Researcher: The target is the bacillithiol system redox-active protein YtxJ from Paenisporosarcina cavernae: MTYMHTITTTEQWEQAKEHSRSEAVFVMKTSNTCPISLRAEIEYKQFETNVPKYNLVVQHARDISNLIAEELDVRHESPQVFLLKDGECIWQETHSAITRKTLQEAAENFA

The starting nanobody, numbered sequentially along its chain, is: QVQLVESGGGLVQPGRSLRLSCAASGYSRIIVFMAWYRQAPGKQRELVASILSDGKTKYADSVKGRFTISRDNGKNTVYLQMNSLKPEDTAVYYCNVRSREYWGQGTQVTVSS

Modelled complex:
Amino acid sequence: MTYMHTITTTEQWEQAKEHSRSEAVFVMKTSNTCPISLRAEIEYKQFETNVPKYNLVVQHARDISNLIAEELDVRHESPQVFLLKDGECIWQETHSAITRKTLQEAAENFA
Amino acid sequence: QVQLVESGGGLVQPGRSLRLSCAASGYSRIIVFMAWYRQAPGKQRELVASILSDGKTKYADSVKGRFTISRDNGKNTVYLQMNSLKPEDTAVYYCNVRSREYWGQGTQVTVSS
């Protein structure tokens, strides 16, 4: 929880990419209007890790959400979580598969 | 479009070594994440080893100390050196990049007397 950073500006997205050059970071896209996204957000917030966590609410940052999909060459989903390293997506998960277990496995296997 | 080509599989006796290679093409930048997975008949595909562009590696517990993953960033090529092979290492080995998104066709490794 204390390591979660909200992305609302292009500059914050650039900062997340720069952070990813020194260590892998999580970035999560959420939606305010979908029960699946709300559950995934709870899983993400409750997930304890030393890997830095970022989040973005699509309704508040749609142009940035679109930029992320274009820059990473990944199809947009909501909810969606990436593991980012050197500005590139190295792992992703979507929808109900976003759980503490899958997040922990990603951190252990790829971070 | 990214294409992955694995090579180096074969039939070997227990205790011997093999080196797998996977060359990625169709990508103009360095690929940050590269990995080897394996799948034995009737089992789920499992992660064997992964490597990041900065050289950080991860290994499945079952292969630590025996297998070494490495990469040539200039060629977008990942290698798996497999030493002290055991019959339980028998599987199709798959090269993977980008979060399980791009896969090779696989190369068979069979460890048998």

Modeller: All structures and binding changes here are computed predictions, not experimental observations.

Researcher: The first candidate is F33L, in the binder's CDR1, where the phenylalanine rests against the target's I90 and F110. What happens?

Modeller: Computed binding goes up, so F33L enters the parent sequence. Leucine keeps both hydrophobic partners, and the binder's S50 now reaches F110, although its K58 loses a backbone hydrogen bond to the target's A111. A smaller, more flexible side chain probably fits this patch more comfortably.

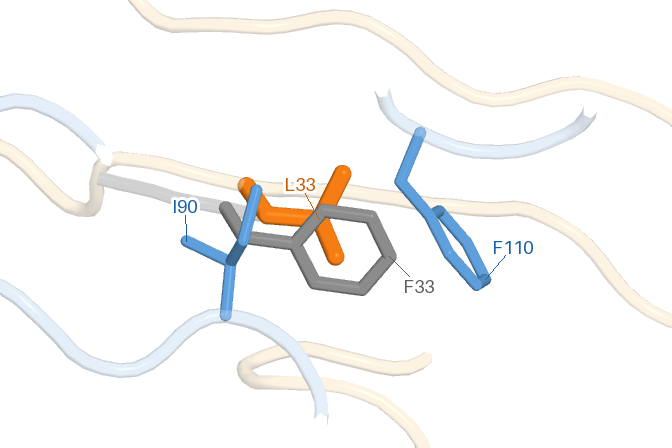
F33L beside I90 and F110, with the old side chain gray, the new one orange and target residues blue. In every panel, a dashed line is a polar contact in that particular model; the text follows the consensus of the predictions, so the two can differ.

Researcher: What about V32Y+R100K? V32 in CDR1 contacts the target's K85, E88 and I90. R100 in CDR3 has a salt bridge to its E93 and a hydrogen bond to its Q92 backbone.

Modeller: That candidate ranks far lower, and the model cannot place it reliably. Tyrosine may crowd the site, or lysine may fail to reproduce arginine's hydrogen bonding, but the two effects cannot be separated.

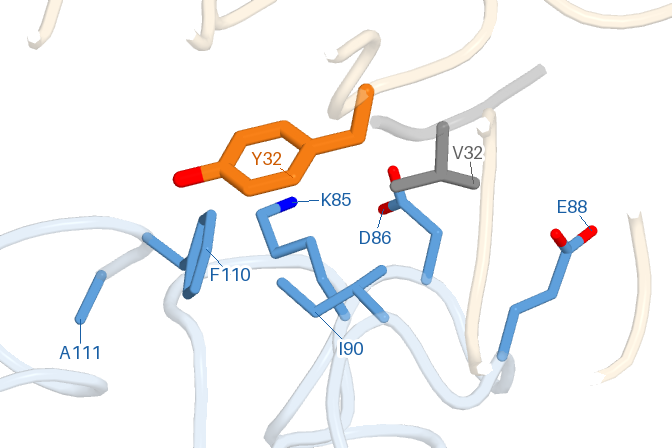
V32Y with the target's K85, D86, E88, I90, F110 and A111.

Researcher: And L33I, at the leucine lying against the target's I90 and F110?

Modeller: It is less likely to bind, by the model. Isoleucine reaches the same partners, but the backbone hydrogen bond between the binder's S99 and I90 disappears. Branching close to the main chain may shift how the binder sits against that target strand.

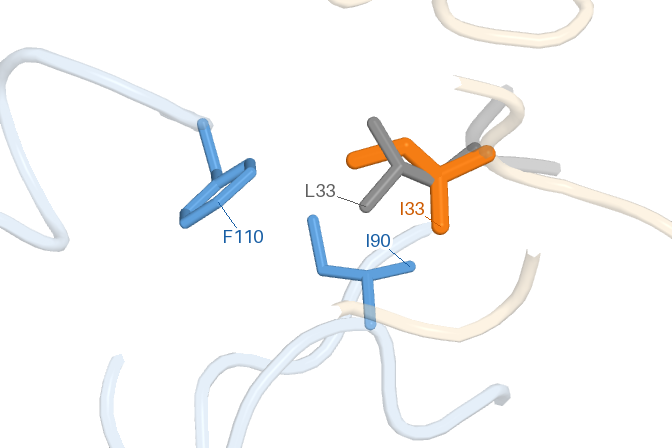
L33I next to the target's I90 and F110.

Researcher: How does L33V fare at that same contact with I90 and F110?

Modeller: The ranking is essentially unchanged, and the parent sequence keeps leucine. Valine branches like isoleucine, holds both partners and also loses the S99 backbone bond. However, the binder's R29 gains contact with the target's D73 and a hydrogen bond to its E71 backbone, which may compensate.

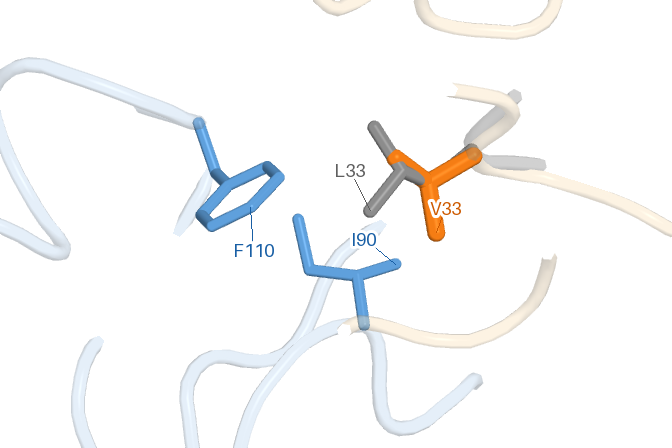
L33V alongside the target's I90 and F110.

Researcher: In CDR2, L52 leans on the target's K85. What does L52F do?

Modeller: It is predicted to destabilize the complex severely, leaving no dependable binding arrangement. Leucine can lie along the hydrocarbon part of a lysine, and a rigid ring may be harder to accommodate there.

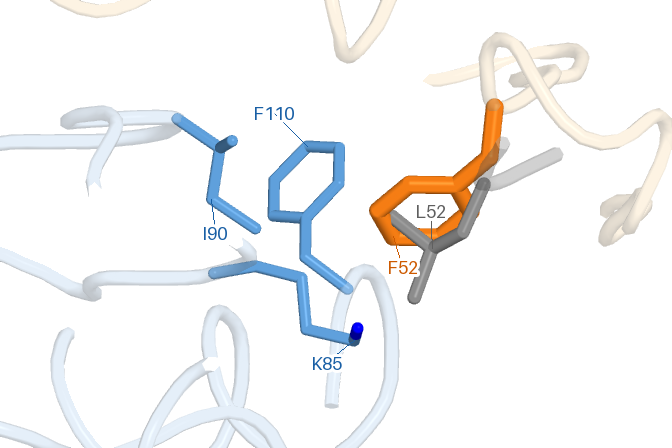
L52F with the target's K85, I90 and F110.

Researcher: Take I30D+S53T. I30 in CDR1 has no consistent target contact, while S53 in CDR2 hydrogen-bonds to the target's D86.

Modeller: This pair ranks higher, and both changes join the parent sequence. D30 only grazes the target's E88, and T53 only brushes D86. Meanwhile the binder's R29 gains a hydrogen bond to the target's E71 backbone and contacts with L72 and D73. The benefit may come from repositioning CDR1, but neither change can be credited alone.

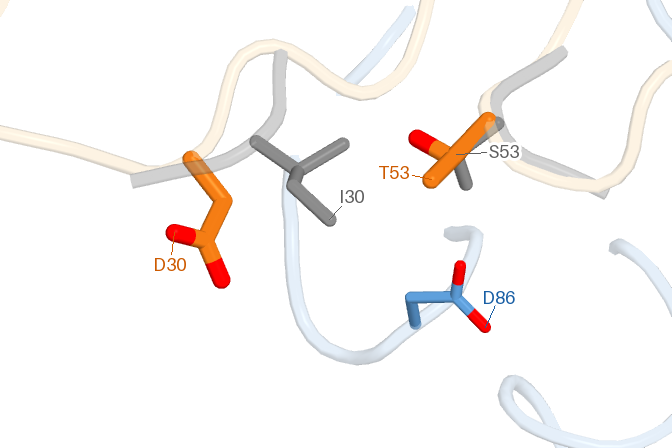
S53T and I30D, shown with the target's D86.

Researcher: D54 in CDR2 now makes only light contact with the target's K85. How does D54T come out?

Modeller: Computed binding drops sharply, and no trustworthy pose emerges. In the starting design, D54 forms a salt bridge with K85. Its charge may still attract the lysine without close contact, or the aspartate may help shape the loop.

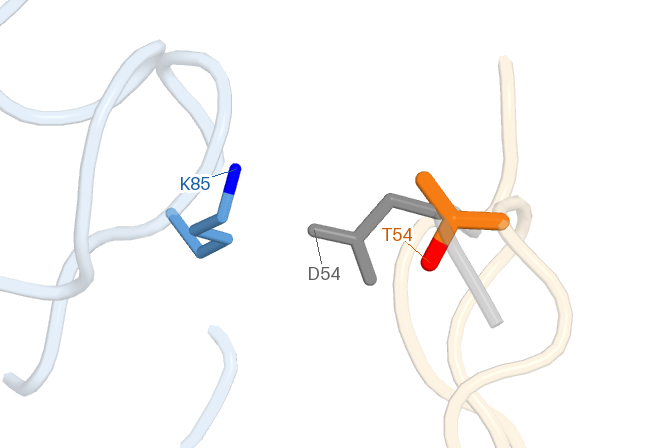
D54T near the target's K85.

Researcher: What of E101H in CDR3, where the glutamate just skims the target's Q92?

Modeller: By the model, it is much less likely to bind. Histidine finds no lasting target partner, and losing such a faint contact does not explain so large an effect.

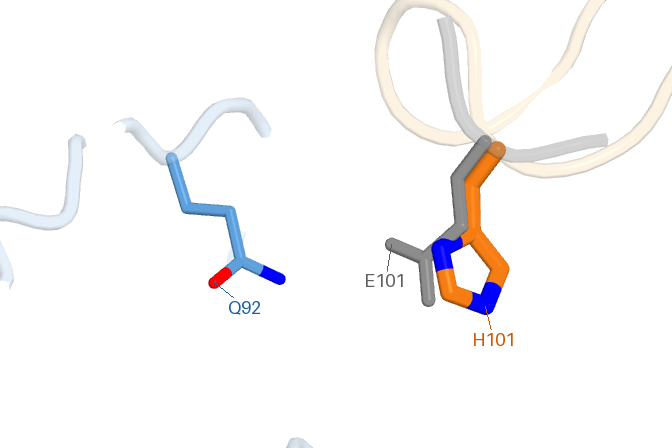
E101H near the target's Q92.

Researcher: In the current parent sequence, L52 lightly touches the target's K85, I90 and F110. What does L52I give?

Modeller: A lower ranking. Isoleucine settles against K85 but loses the light contacts with I90 and F110. Since the two side chains are the same size, shape seems to matter here.

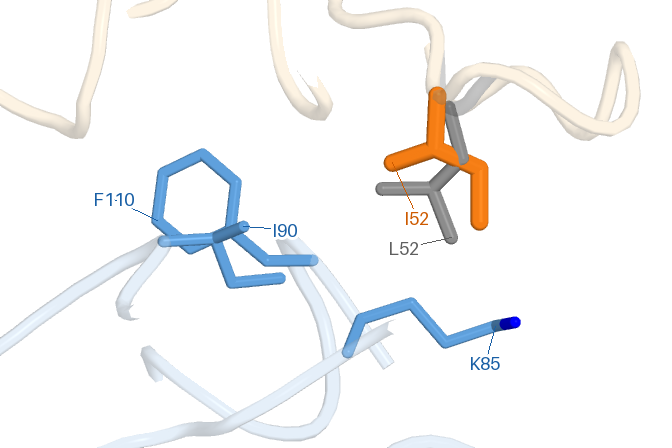
L52I among the target's K85, I90 and F110.

Researcher: Consider L33F+R100I. L33 meets the target's I90 and F110, and R100 still bonds to its Q92 backbone and E93.

Modeller: The prediction is strong destabilization, with no reliable docking arrangement. The pair restores the less favored ring at 33 and removes the charge and hydrogen-bond donors at 100. Either or both could be responsible.

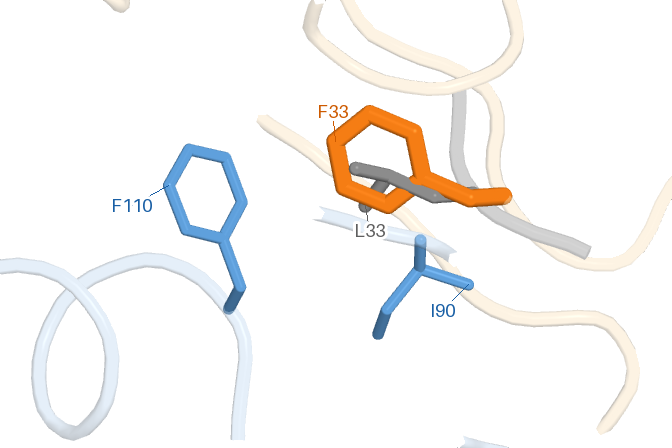
L33F beside the target's I90 and F110.

Researcher: What happens with V32A, where valine touches the target's K85, E88 and I90?

Modeller: Computed binding goes down. Alanine retains K85 and E88 but falls short of I90. The binder's R29 also loses the target's E71, L72 and D73, though its K56 gains contact with A111. Valine's extra carbons probably cover I90 and help hold CDR1 in place.

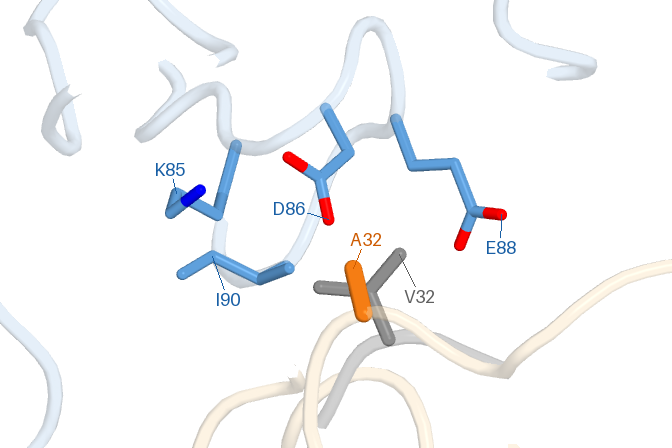
V32A with the target's K85, D86, E88 and I90.

Researcher: And R100V alone, replacing the arginine that bonds to the target's Q92 backbone and E93?

Modeller: It ranks lower. Valine merely brushes Q92 and can form neither the side-chain hydrogen bond nor the salt bridge. That suggests arginine's reach and positive charge are useful here.

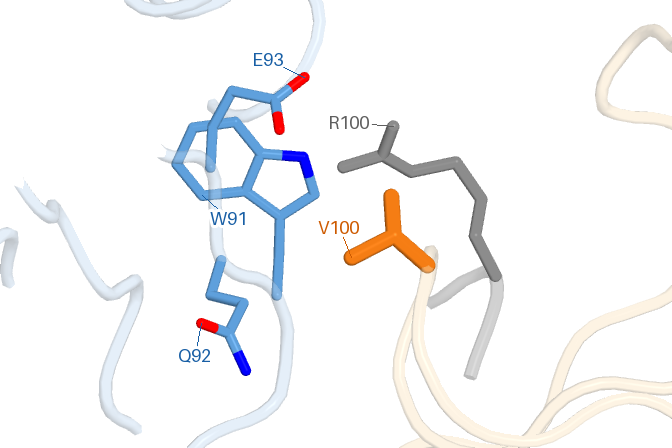
R100V with the target's W91, Q92 and E93.

Researcher: R98 in CDR3 hydrogen-bonds to the backbone of the target's L72, D73 and C89, and lies against C89 and I90. What does R98H do?

Modeller: It is predicted to stabilize the complex and becomes part of the parent sequence. Histidine gives up L72 and D73, keeps the C89 backbone bond, and rests against E88 and I90. The binder's V32 regains the target's D86, and its S99 trades a backbone-to-backbone bond with I90 for a side-chain one. Contacts from S99 to the target's F110 and from K58 to its A111 are lost. A compact polar ring may suit this strand better than a long, flexible arginine.

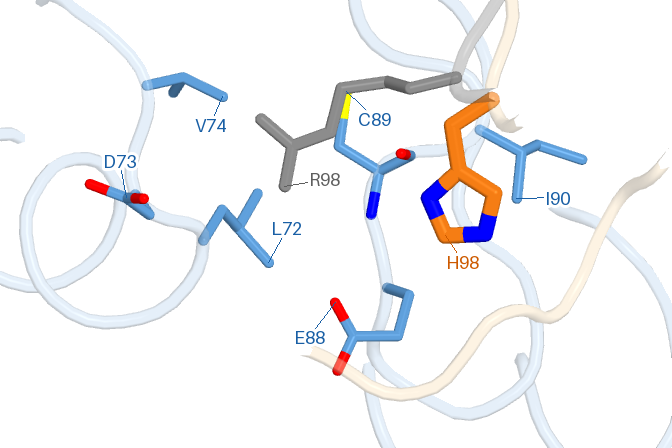
R98H with the target's L72, D73, V74, E88, C89 and I90.

Researcher: With H98 in place, R100 has only a glancing contact with the target's D73. How about R100E?

Modeller: The candidate is far less likely to bind, and the model finds no convincing pose. A negative charge near the target's D73 and E93 would plausibly be repelled, so charge may matter even where direct contact is slight.

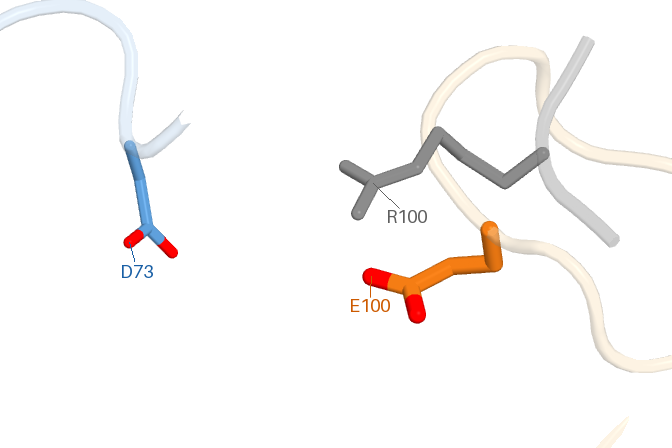
R100E laid onto the earlier design's pose, with the target's D73.

Researcher: What about D30I+V32R? D30 sits near the like-charged E88 of the target, and V32 touches its K85, D86, E88 and I90.

Modeller: Computed binding falls steeply, and the placement becomes uncertain. Removing a like-charge pairing sounds helpful, but arginine may be too long for position 32 or be repelled by K85. D30 might also support the loop, so the cause remains unresolved.

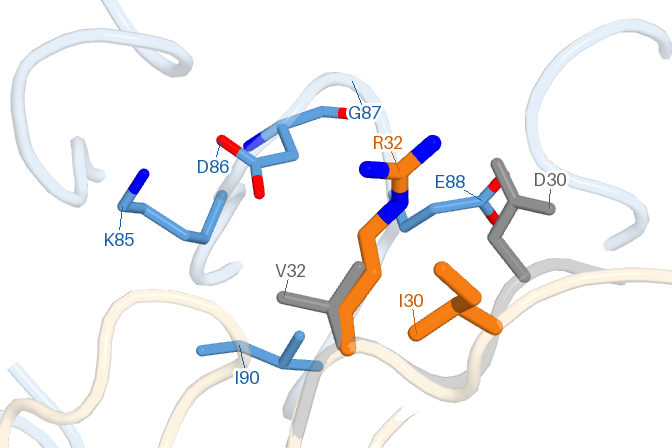
V32R and D30I laid onto the earlier design's pose, with the target's K85, D86, G87, E88 and I90.

Researcher: How does L33F do by itself in this parent sequence, where leucine still meets the target's I90 and F110?

Modeller: It ranks much lower. Phenylalanine keeps both partners, and the binder's K58 and S99 regain the target's A111 and F110, respectively. But the binder's L47 and S50 both lose F110. The ring probably keeps these neighbors from closing around it, consistent with the earlier gain from F33L.

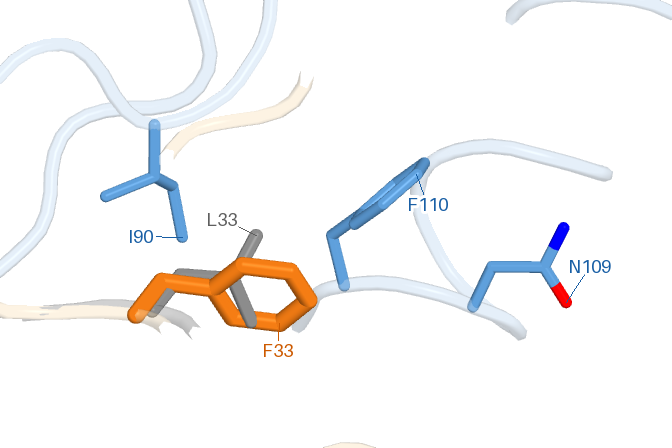
L33F with the target's I90, N109 and F110.

Researcher: And L52Y, where leucine currently lies along the target's K85?

Modeller: The model predicts a large destabilization. Tyrosine contacts K85, I90 and F110 and hydrogen-bonds to the F110 backbone, while the binder's K58 bonds to the target's A111. Yet H98 loses its bond to the target's C89 backbone. As with phenylalanine, a ring here may disturb the wider fit, so added contacts need not mean a better design.

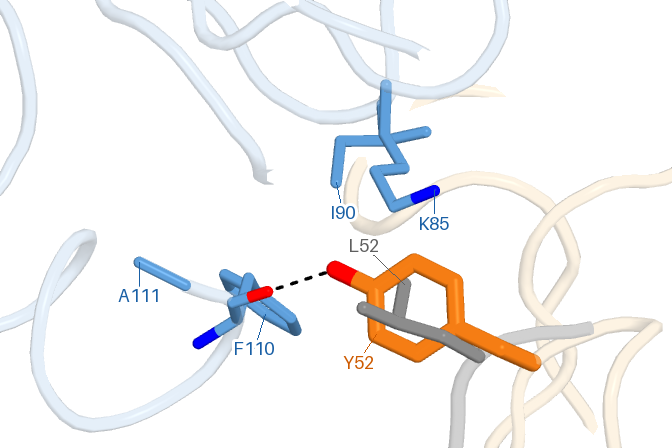
L52Y with the target's K85, I90, F110 and A111.

Researcher: Which design comes out best overall?

Modeller: The one carrying I30D+F33L+S53T+R98H. It ranks far higher than the start and has a confidently predicted interface. Its sequence is: QVQLVESGGGLVQPGRSLRLSCAASGYSRDIVLMAWYRQAPGKQRELVASILTDGKTKYADSVKGRFTISRDNGKNTVYLQMNSLKPEDTAVYYCNVHSREYWGQGTQVTVSS

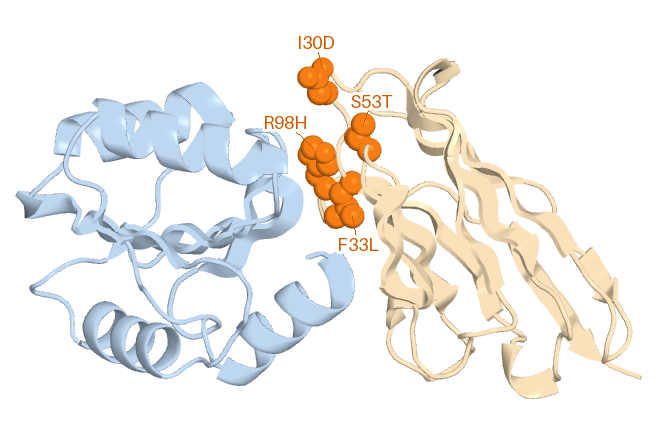
The whole final complex, with the target pale blue, the binder pale orange and side chains that differ from the start as orange spheres.

Researcher: So what does this target want from a binder?

Modeller: The predictions favor modest aliphatic side chains around the target's I90, F110 and K85: valine at binder position 32, leucine at 52, and leucine at 33, where valine does about as well. The binder's framework residue L47 and CDR2 residue S50 complete the packing around F110.

Polar groups anchor the rest. The binder's H98 and S99 hydrogen-bond to the target backbone at C89 and I90, and its R29 forms a salt bridge with E88 while reaching E71 through D73. The predictions also favor keeping the binder's D54, R100 and E101 despite their sparse contacts, while D30 and T53 are supported only as a pair.

They argue against aromatic rings or isoleucine at 33 and 52, shrinking 32 to alanine, and valine or a negative charge at 100. Large side chains at 32 are also suspect, though they appear only alongside other changes.